# A minibinder for a Methylobacterium PilZ domain-containing protein

The binder covers a surface of strands, loops and a short helical stretch on its target, a PilZ domain-containing protein from Methylobacterium. Hydrophobic side chains there lie among lysines and arginines. Every structure and effect on binding described here comes from computation rather than experiment.

Target sequence: MSERRSEARYKVILPALCWGRHRQNFYAVTDDLSSDGIRFKSSVVPAVDERLTCSIRHAGSLEAIVVRAEAASFAIRVLSADHPLGLVVQSLLSVAKSQNPQPLVTRIHPRIVPEIQDVLVTTEAGSMLPGRVINISASGVAVSMEEPLDVGTLIVIGNTRAKVARRFDNGIGASFLSPLHEDAVGPHVVL

Starting binder, 64 residues: MSEAEKELLEKFIAKGFSEEEFFEIWKAAKSAFYDYYAGDDEPSEDDIEELIVDVLLDFVEELQ

Folding the sequences together gives this model.
């Protein structure tokens, strides 16, 4: 199948109050957004096809439908908003810049979400652990996995050598020992 | 728990959040920032914590 360019996504970190007809209100935090929708981190994960209202500072109230649900995250498609979506995106992008001012450093390599996300993480001892790529750049990768490895651990992700740089509850961030070639970083990337 | 995290929790409690609600919001924000900087050696973990605190403080201070 023909694959076009990955959809542009913008990192924005904002708490959101979410509610629906059949559940108590819950808080989530935005992870990123695109023209098609918003991804959230949350311990409360709504069902696919569930209708929600999400109140996000600087974006107002959004009417949404859940399109993906995973452990500790979900994605919505926006059905309607208080303001035209373009203005909402501009407002959120302005907030994102202030949240990550990086006055000294701009991220050198953009992060993308690959089409093939399933991967095996191999330790030096030879253990093979299943993982799921969250995003990737030329310099590194975020991988969701049940038993995150310690910072500093040398690993092979698929066929690419890396070092664990960060741990989070459901995964790791790893820095490639040699950056990927820029041509290799796109929706079709295979590690 | 860091001193900054403890001070932030107190502000959340004052605005009517439970400790559990605060912890879940904190964990979600940390996860989102760690996803963003996964594989990067900078910013440091302390720098990321400061970003989390700034974002959540701004949120809680602006609640009615």
């Amino acid at each position: 199948m023909s694959e076009r360019r990955s959809e542009a996504r913008y990192k924005v970190i904002l708490p959101a109050l979410c509610w629906g007809r059949h559940r108590q209100n819950f808080y989530a935090v935005t992870d990123d957004l695109s023209s098609d929708g918003i991804r959230f981190k949350s311990s409360v994960v709504p069902a696919v096809d569930e209708r929600l209202t999400c109140s996000i500072r600087h974006a107002g109230s959004l009417e949404a439908i859940v399109v993906r649900a995973e452990a500790a995250s979900f994605a919505i498609r926006v059905l309607s908003a208080d303001h035209p979506l373009g203005l909402v995106v501009q407002s959120l992008l302005s907030v994102a810049k202030s949240q990550n001012p990086q006055p000294l450093v701009t991220r050198i390599h953009p992060r993308i979400v690959p089409e093939i996300q399933d991967v095996l993480v191999t330790t030096e001892a030879g253990s093979m652990l299943p993982g799921r790529v969250i995003n990737i750049s030329a310099s590194g990768v975020a991988v969701s996995m049940e038993e995150p490895l310690d910072v500093g651990t040398l690993i092979v992700i698929g066929n690419t050598r890396a070092k664990v740089a960060r741990r989070f509850d459901n995964g790791i961030g790893a820095s490639f020992l040699s950056p990927l070639h820029e041509d290799a970083v796109g929706p079709h990337v295979v590690l | 728990m860091s001193e900054a995290e403890k001070e932030l929790l107190e502000k959340f409690i004052a605005k009517g959040f439970s400790e559990e609600e605060f912890f879940e919001i904190w964990k979600a924000a940390k996860s989102a920032f760690y996803d963003y900087y996964a594989g990067d050696d900078e910013p440091s973990e302390d720098d990321i914590e400061e970003l989390i605190v700034d974002v959540l403080l701004d949120f809680v201070e602006e609640l009615q």

The binder meets the target mainly through helix 2, helix 3 and their connecting loop. Each step makes one or more swaps in the reference, the best design so far.

## Step 1: D41P

Before D41P goes on the order sheet, is it predicted to hurt binding? No, it helps. The binder's loop residue Asp41 only grazes target Ala165 and Arg166, whereas proline rests against target Ile108. Proline may add hydrophobic contact and stiffen the loop. This design becomes the reference.

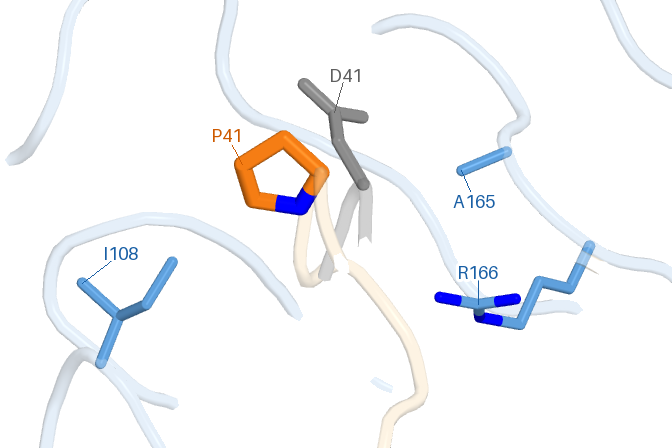
D41P is shown with the old side chain gray, the new one orange, and target Ile108, Ala165 and Arg166 blue. The close-ups each come from a single predicted structure, whose polar contacts are dashed; the text counts only contacts that most of the models share.

## Step 2: A28M and E62L

Would A28M with E62L help or hurt the modelled interaction? Hurt, so neither stays. On helix 2, Ala28 fits against target Val29 and Lys41; on helix 3, Glu62 hydrogen-bonds to target Arg57 and His58. The variant cannot be placed reliably, leaving crowding and lost polar contact as possibilities.

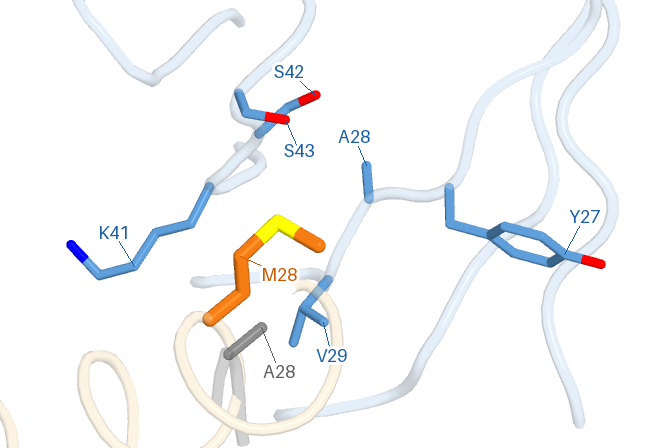
A28M is shown with target Val29, Lys41 and Ser43.

## Step 3: G39D

Relative to the reference, is G39D expected to raise or lower binding? Lower it, most likely. In the binder's loop, Gly39 makes a backbone hydrogen bond to target Ser175. Aspartate may suit this loop arrangement poorly, though no dependable structure confirms that. The reference stands.

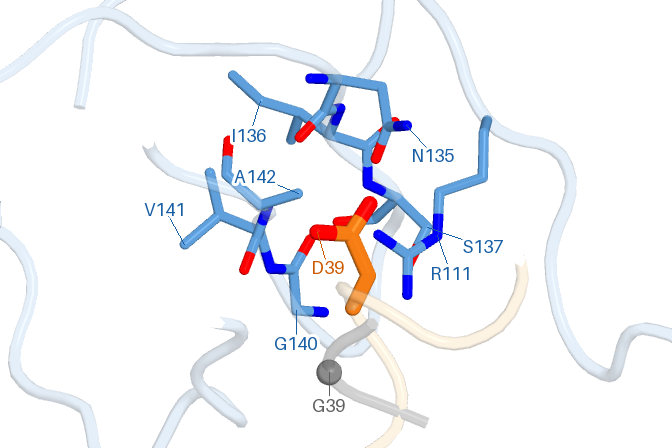
G39D is overlaid on the earlier pose, with target Arg111, Asn135 and Gly140.

## Step 4: D35W and D40W

Is predicted binding worse or better with D35W and D40W? Far worse, and both are dropped. Binder Asp35, on helix 2, and Asp40, in the loop, form salt bridges with target Lys41 and Arg111, respectively. The new pose is uncertain, but bulky, neutral tryptophans cannot replace those charge pairs.

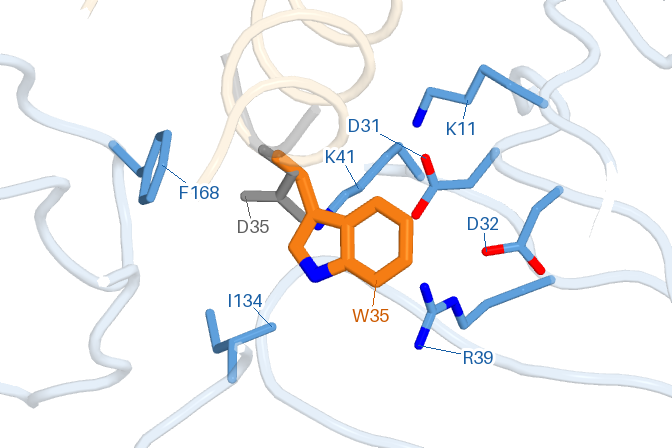
D35W is overlaid on the earlier pose, with target Asp31, Arg39 and Lys41.

## Step 5: Y37S and F59M

What do Y37S and F59M do to computed affinity? They lower it sharply and are discarded. At the end of helix 2, Tyr37 contacts target Val105 and Arg166; on helix 3, Phe59 lies against target Pro15 and Arg57. Losing two aromatic rings plausibly costs packing, although the variant's placement is unresolved.

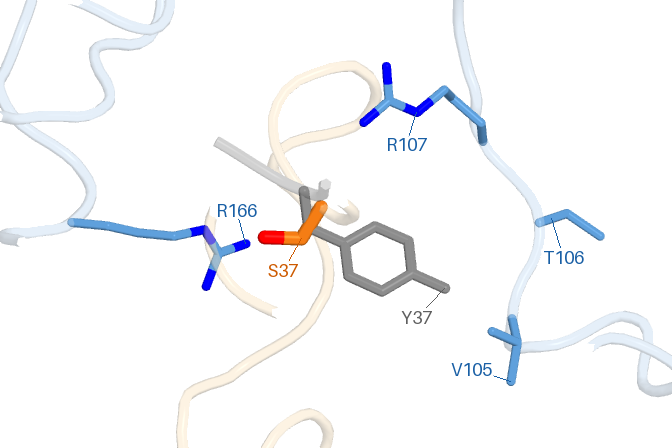
Y37S is overlaid on the earlier pose, with target Val105 and Arg166.

## Step 6: G39V

Before ordering G39V, should we expect it to hurt binding? No, it is essentially neutral. The loop trades its backbone bond to target Ser175 for valine packing against target Gly140, while binder Ala38 loses its bond to target Arg111. Gain and losses may cancel, and the reference stays.

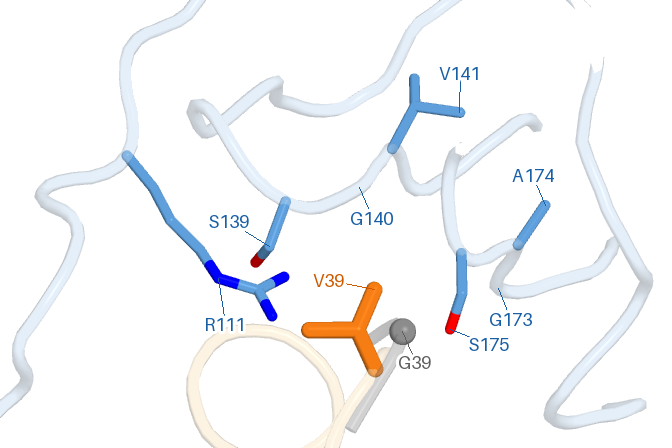
G39V is shown with target Arg111, Gly140 and Ser175.

## Step 7: E24M and Y36L

Would E24M with Y36L help or hurt the predicted interaction? Help, and both helix 2 swaps are kept. Met24 replaces a hydrogen bond to target Ser43 with packing. Leu36 retains tyrosine's contact with target Lys11 and backbone bond to target Arg107, but no longer packs against that arginine. These contacts do not clearly explain the gain.

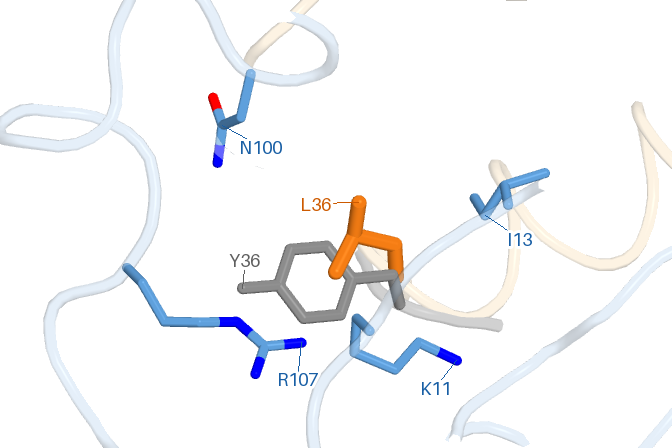
Y36L is shown with target Lys11, Ile13 and Arg107.

## Step 8: A32L and Y37H

Compared with the reference, should A32L and Y37H raise or lower modelled binding? Lower it greatly, so neither is adopted. On helix 2, Ala32 touches target Ile13, and Tyr37 hydrogen-bonds to target Asn100 and Arg166. Leucine may overfill alanine's space, but no trustworthy pose emerges and the swaps are not separated.

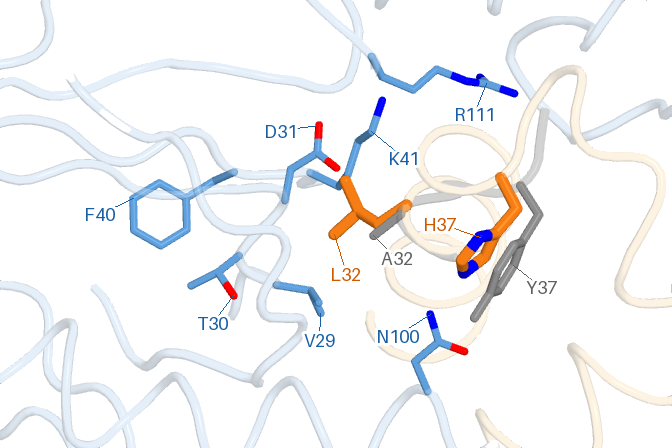
A32L and Y37H are overlaid on the earlier pose, with target Val29, Asp31 and Asn100.

## Step 9: A28S and Y34V

Is computed binding worse or better with A28S and Y34V? Neither, so the reference remains. On helix 2, the small Ser28 preserves alanine's contacts with target Val29 and Lys41. Val34 keeps tyrosine's contact with target Phe168 but loses target Arg166 and Arg167; new packing elsewhere may compensate.

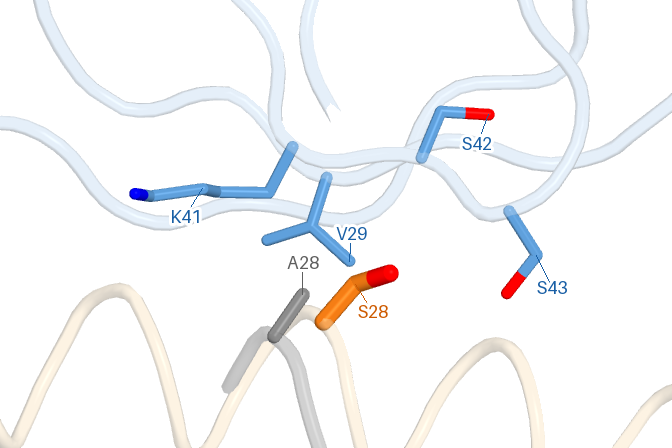
A28S is shown with target Val29 and Lys41.

## Step 10: A38V, P43E, L51F and F59M

What do A38V, P43E, L51F and F59M do to predicted affinity? They lower it steeply, and none stays. Binder loop residues Ala38 and Pro43 make backbone bonds to target Arg111 and Arg166, respectively. On helix 3, Leu51 meets target Pro101, and Phe59 meets target Pro15 and Tyr27. Without a reliable new pose, the cause remains open.

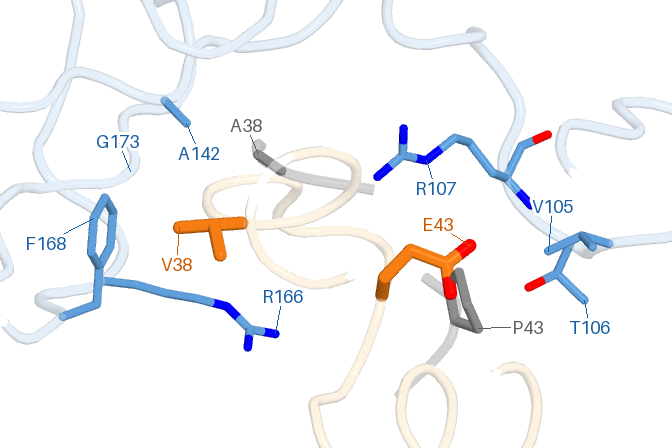
A38V and P43E are shown with target Arg107, Ala142 and Arg166.

## Step 11: A38E and G39D

Before A38E and G39D are ordered, are they expected to hurt binding? No, together they help, and both join the reference. The pose shifts, and these loop positions lose their backbone bonds to target Arg111 and Ser175. Glu38 scarcely reaches the target, while Asp39 sits near the target's like-charged Asp169, so their contacts do not explain the gain.

New packing of binder Leu36 on target Ile13 and binder Val55 on target Pro15 may contribute. Since G39D alone fares worse, its effect appears to depend on context.

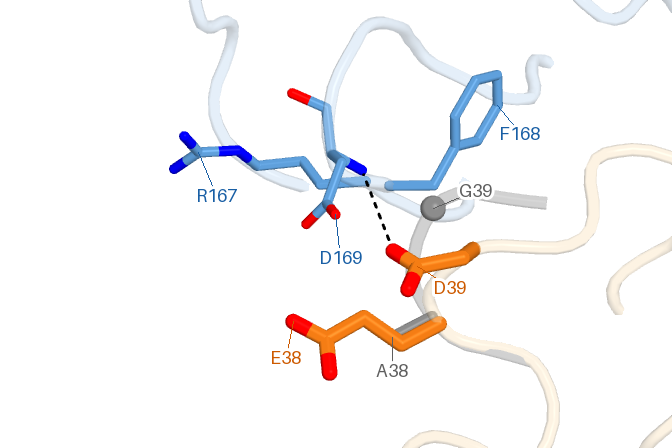
A38E and G39D are shown with target Arg167, Phe168 and Asp169, the old binder overlaid on the new pose.

## Step 12: L36I and D47M

Would L36I with D47M help or hurt the computed interaction? Hurt badly, so both are dropped. Like leucine, binder Ile36 contacts target Lys11 and Ile13. On helix 3, Met47 gives up aspartate's salt bridge to target Arg107 without finding a stable partner, and Asp58 loses its bridge to target Arg57. Those lost charge pairs may explain the decline.

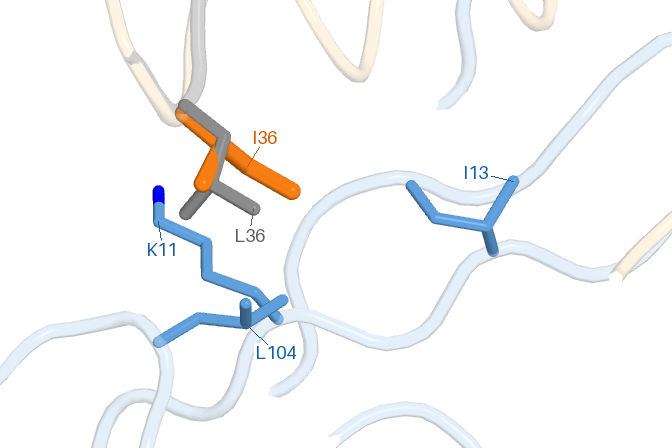
L36I is shown with target Lys11, Ile13 and Leu104, the old binder overlaid on the new pose.

## Step 13: A28I and A32L

Against the reference, are A28I and A32L expected to raise or lower binding? Lower it greatly, and the alanines stay. Binder Ile28 additionally reaches target Ser42, and Leu32 adds target Val29 and Lys41. However, the pose shifts, and binder Met24, Ala29 and Ser31 lose their earlier contacts. The extra bulk probably unseats helix 2.

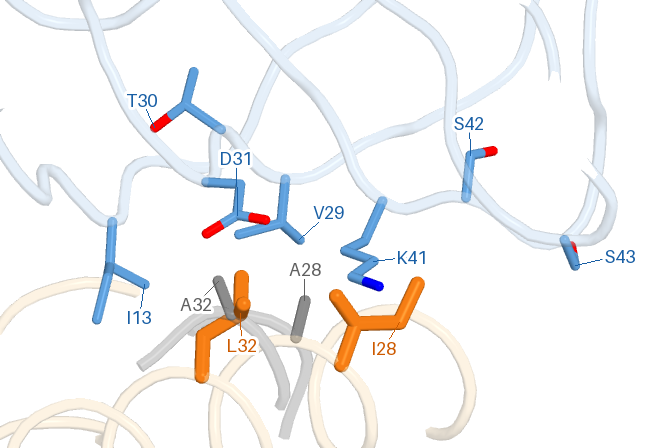
A28I and A32L are shown with target Ile13, Val29, Lys41 and Ser42.

## Step 14: S31V, D47P, F59L and E62D

Is modelled binding worse or better with S31V, D47P, F59L and E62D? Much worse, and none is retained. Binder Ser31 leans on target Lys41, Phe59 covers target Pro15 and Tyr27, and binder Asp47 and Glu62 pair with target Arg107 and Arg57, respectively. Proline removes a charge and could disturb helix 3, but the variant has no convincing placement.

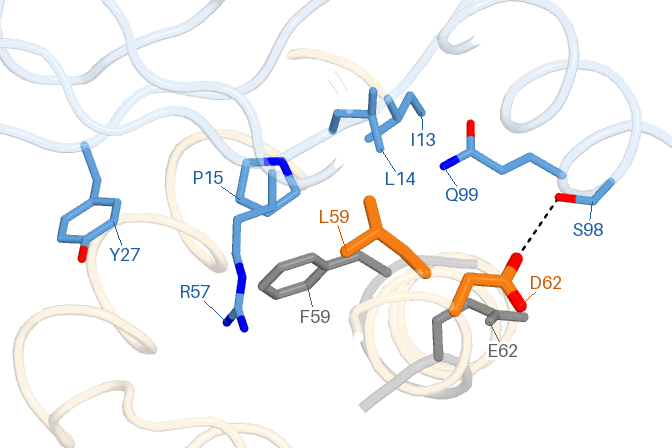
F59L and E62D are shown with target Pro15, Tyr27 and Arg57.

## Step 15: M24S, Y37H, P43V and E62S

What do M24S, Y37H, P43V and E62S do to predicted affinity? They raise it, and all are carried forward. Binder Ser24 hydrogen-bonds to target Ser43 in place of methionine's packing. Binder His37 and Val43 preserve backbone bonds to target Arg166, while Ser62 still touches target Arg57 without the salt bridge. No single swap can be credited.

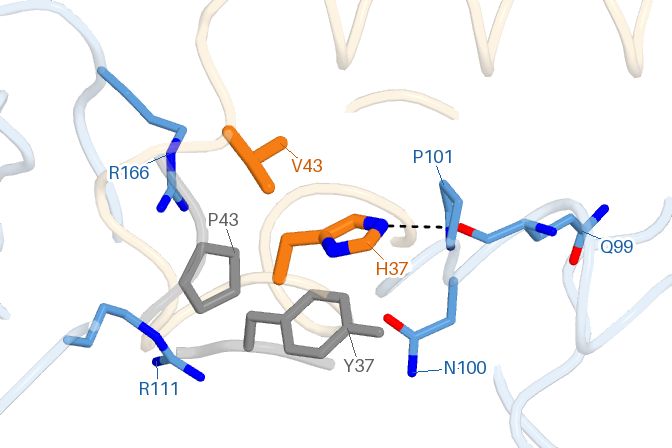
Y37H and P43V are shown with target Asn100, Arg111 and Arg166.

## Step 16: A32Q

Before A32Q goes on order, is it predicted to hurt binding? Yes, severely, so alanine stays. Binder Ala32 nestles against target Ile13, and the glutamine variant cannot be positioned with confidence. Designs with leucine here also fare badly, suggesting that size matters more than polarity.

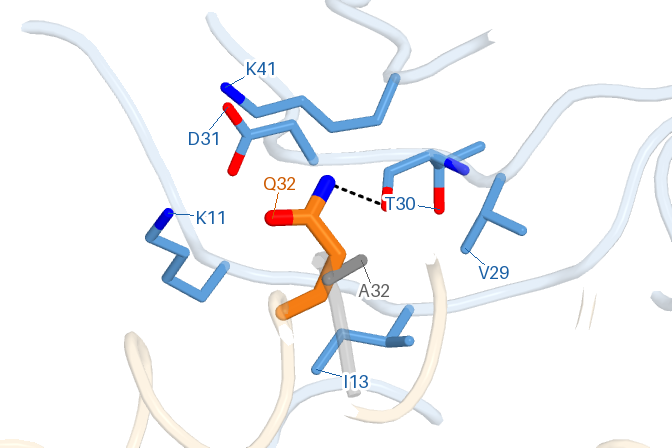
A32Q is shown with target Ile13, Val29 and Asp31.

## What this target wants from a binder

The best design comes from step 15 and carries E24S, Y36L, Y37H, A38E, G39D, D41P, P43V and E62S. It is predicted to bind far better than the start, with a confidently modelled interface.

Final sequence: MSEAEKELLEKFIAKGFSEEEFFSIWKAAKSAFYDLHEDDPEVSEDDIEELIVDVLLDFVESLQ

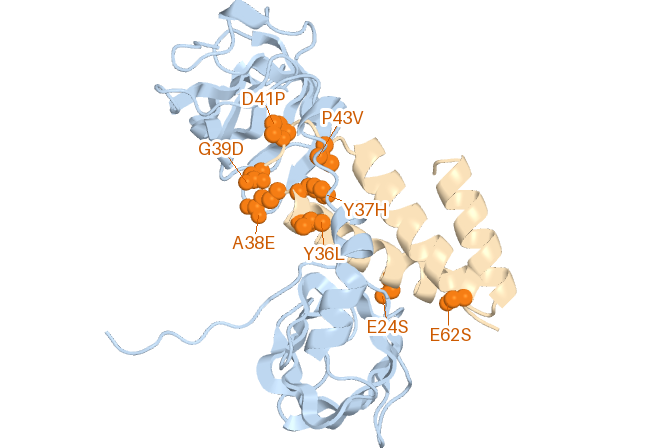
The final complex has the target pale blue, the binder pale orange, and side chains that differ from the start as orange spheres.

The predictions favor a helix lying close against target Ile13, Val29 and Lys41, with small side chains at binder positions 28 and 32 and hydrophobic ones at 33 and 36. Binder Phe17, Ile25 and Phe59 gather around target Tyr27. Every design replacing Phe59 fares far worse, though always alongside other swaps.

The favored design also pairs binder Asp35 with target Lys41, and binder Asp58 with target Arg57. Binder positions 37, 40 and 43 hold target Arg166 through backbone bonds, which may explain why 37 and 43 accept some replacements. Proline at binder position 41 is the only swap shown to help alone.

The predictions argue against bulk at binder positions 28 and 32 and, more tentatively, against replacing the acidic residues at 35, 40 and 47 with hydrophobic ones.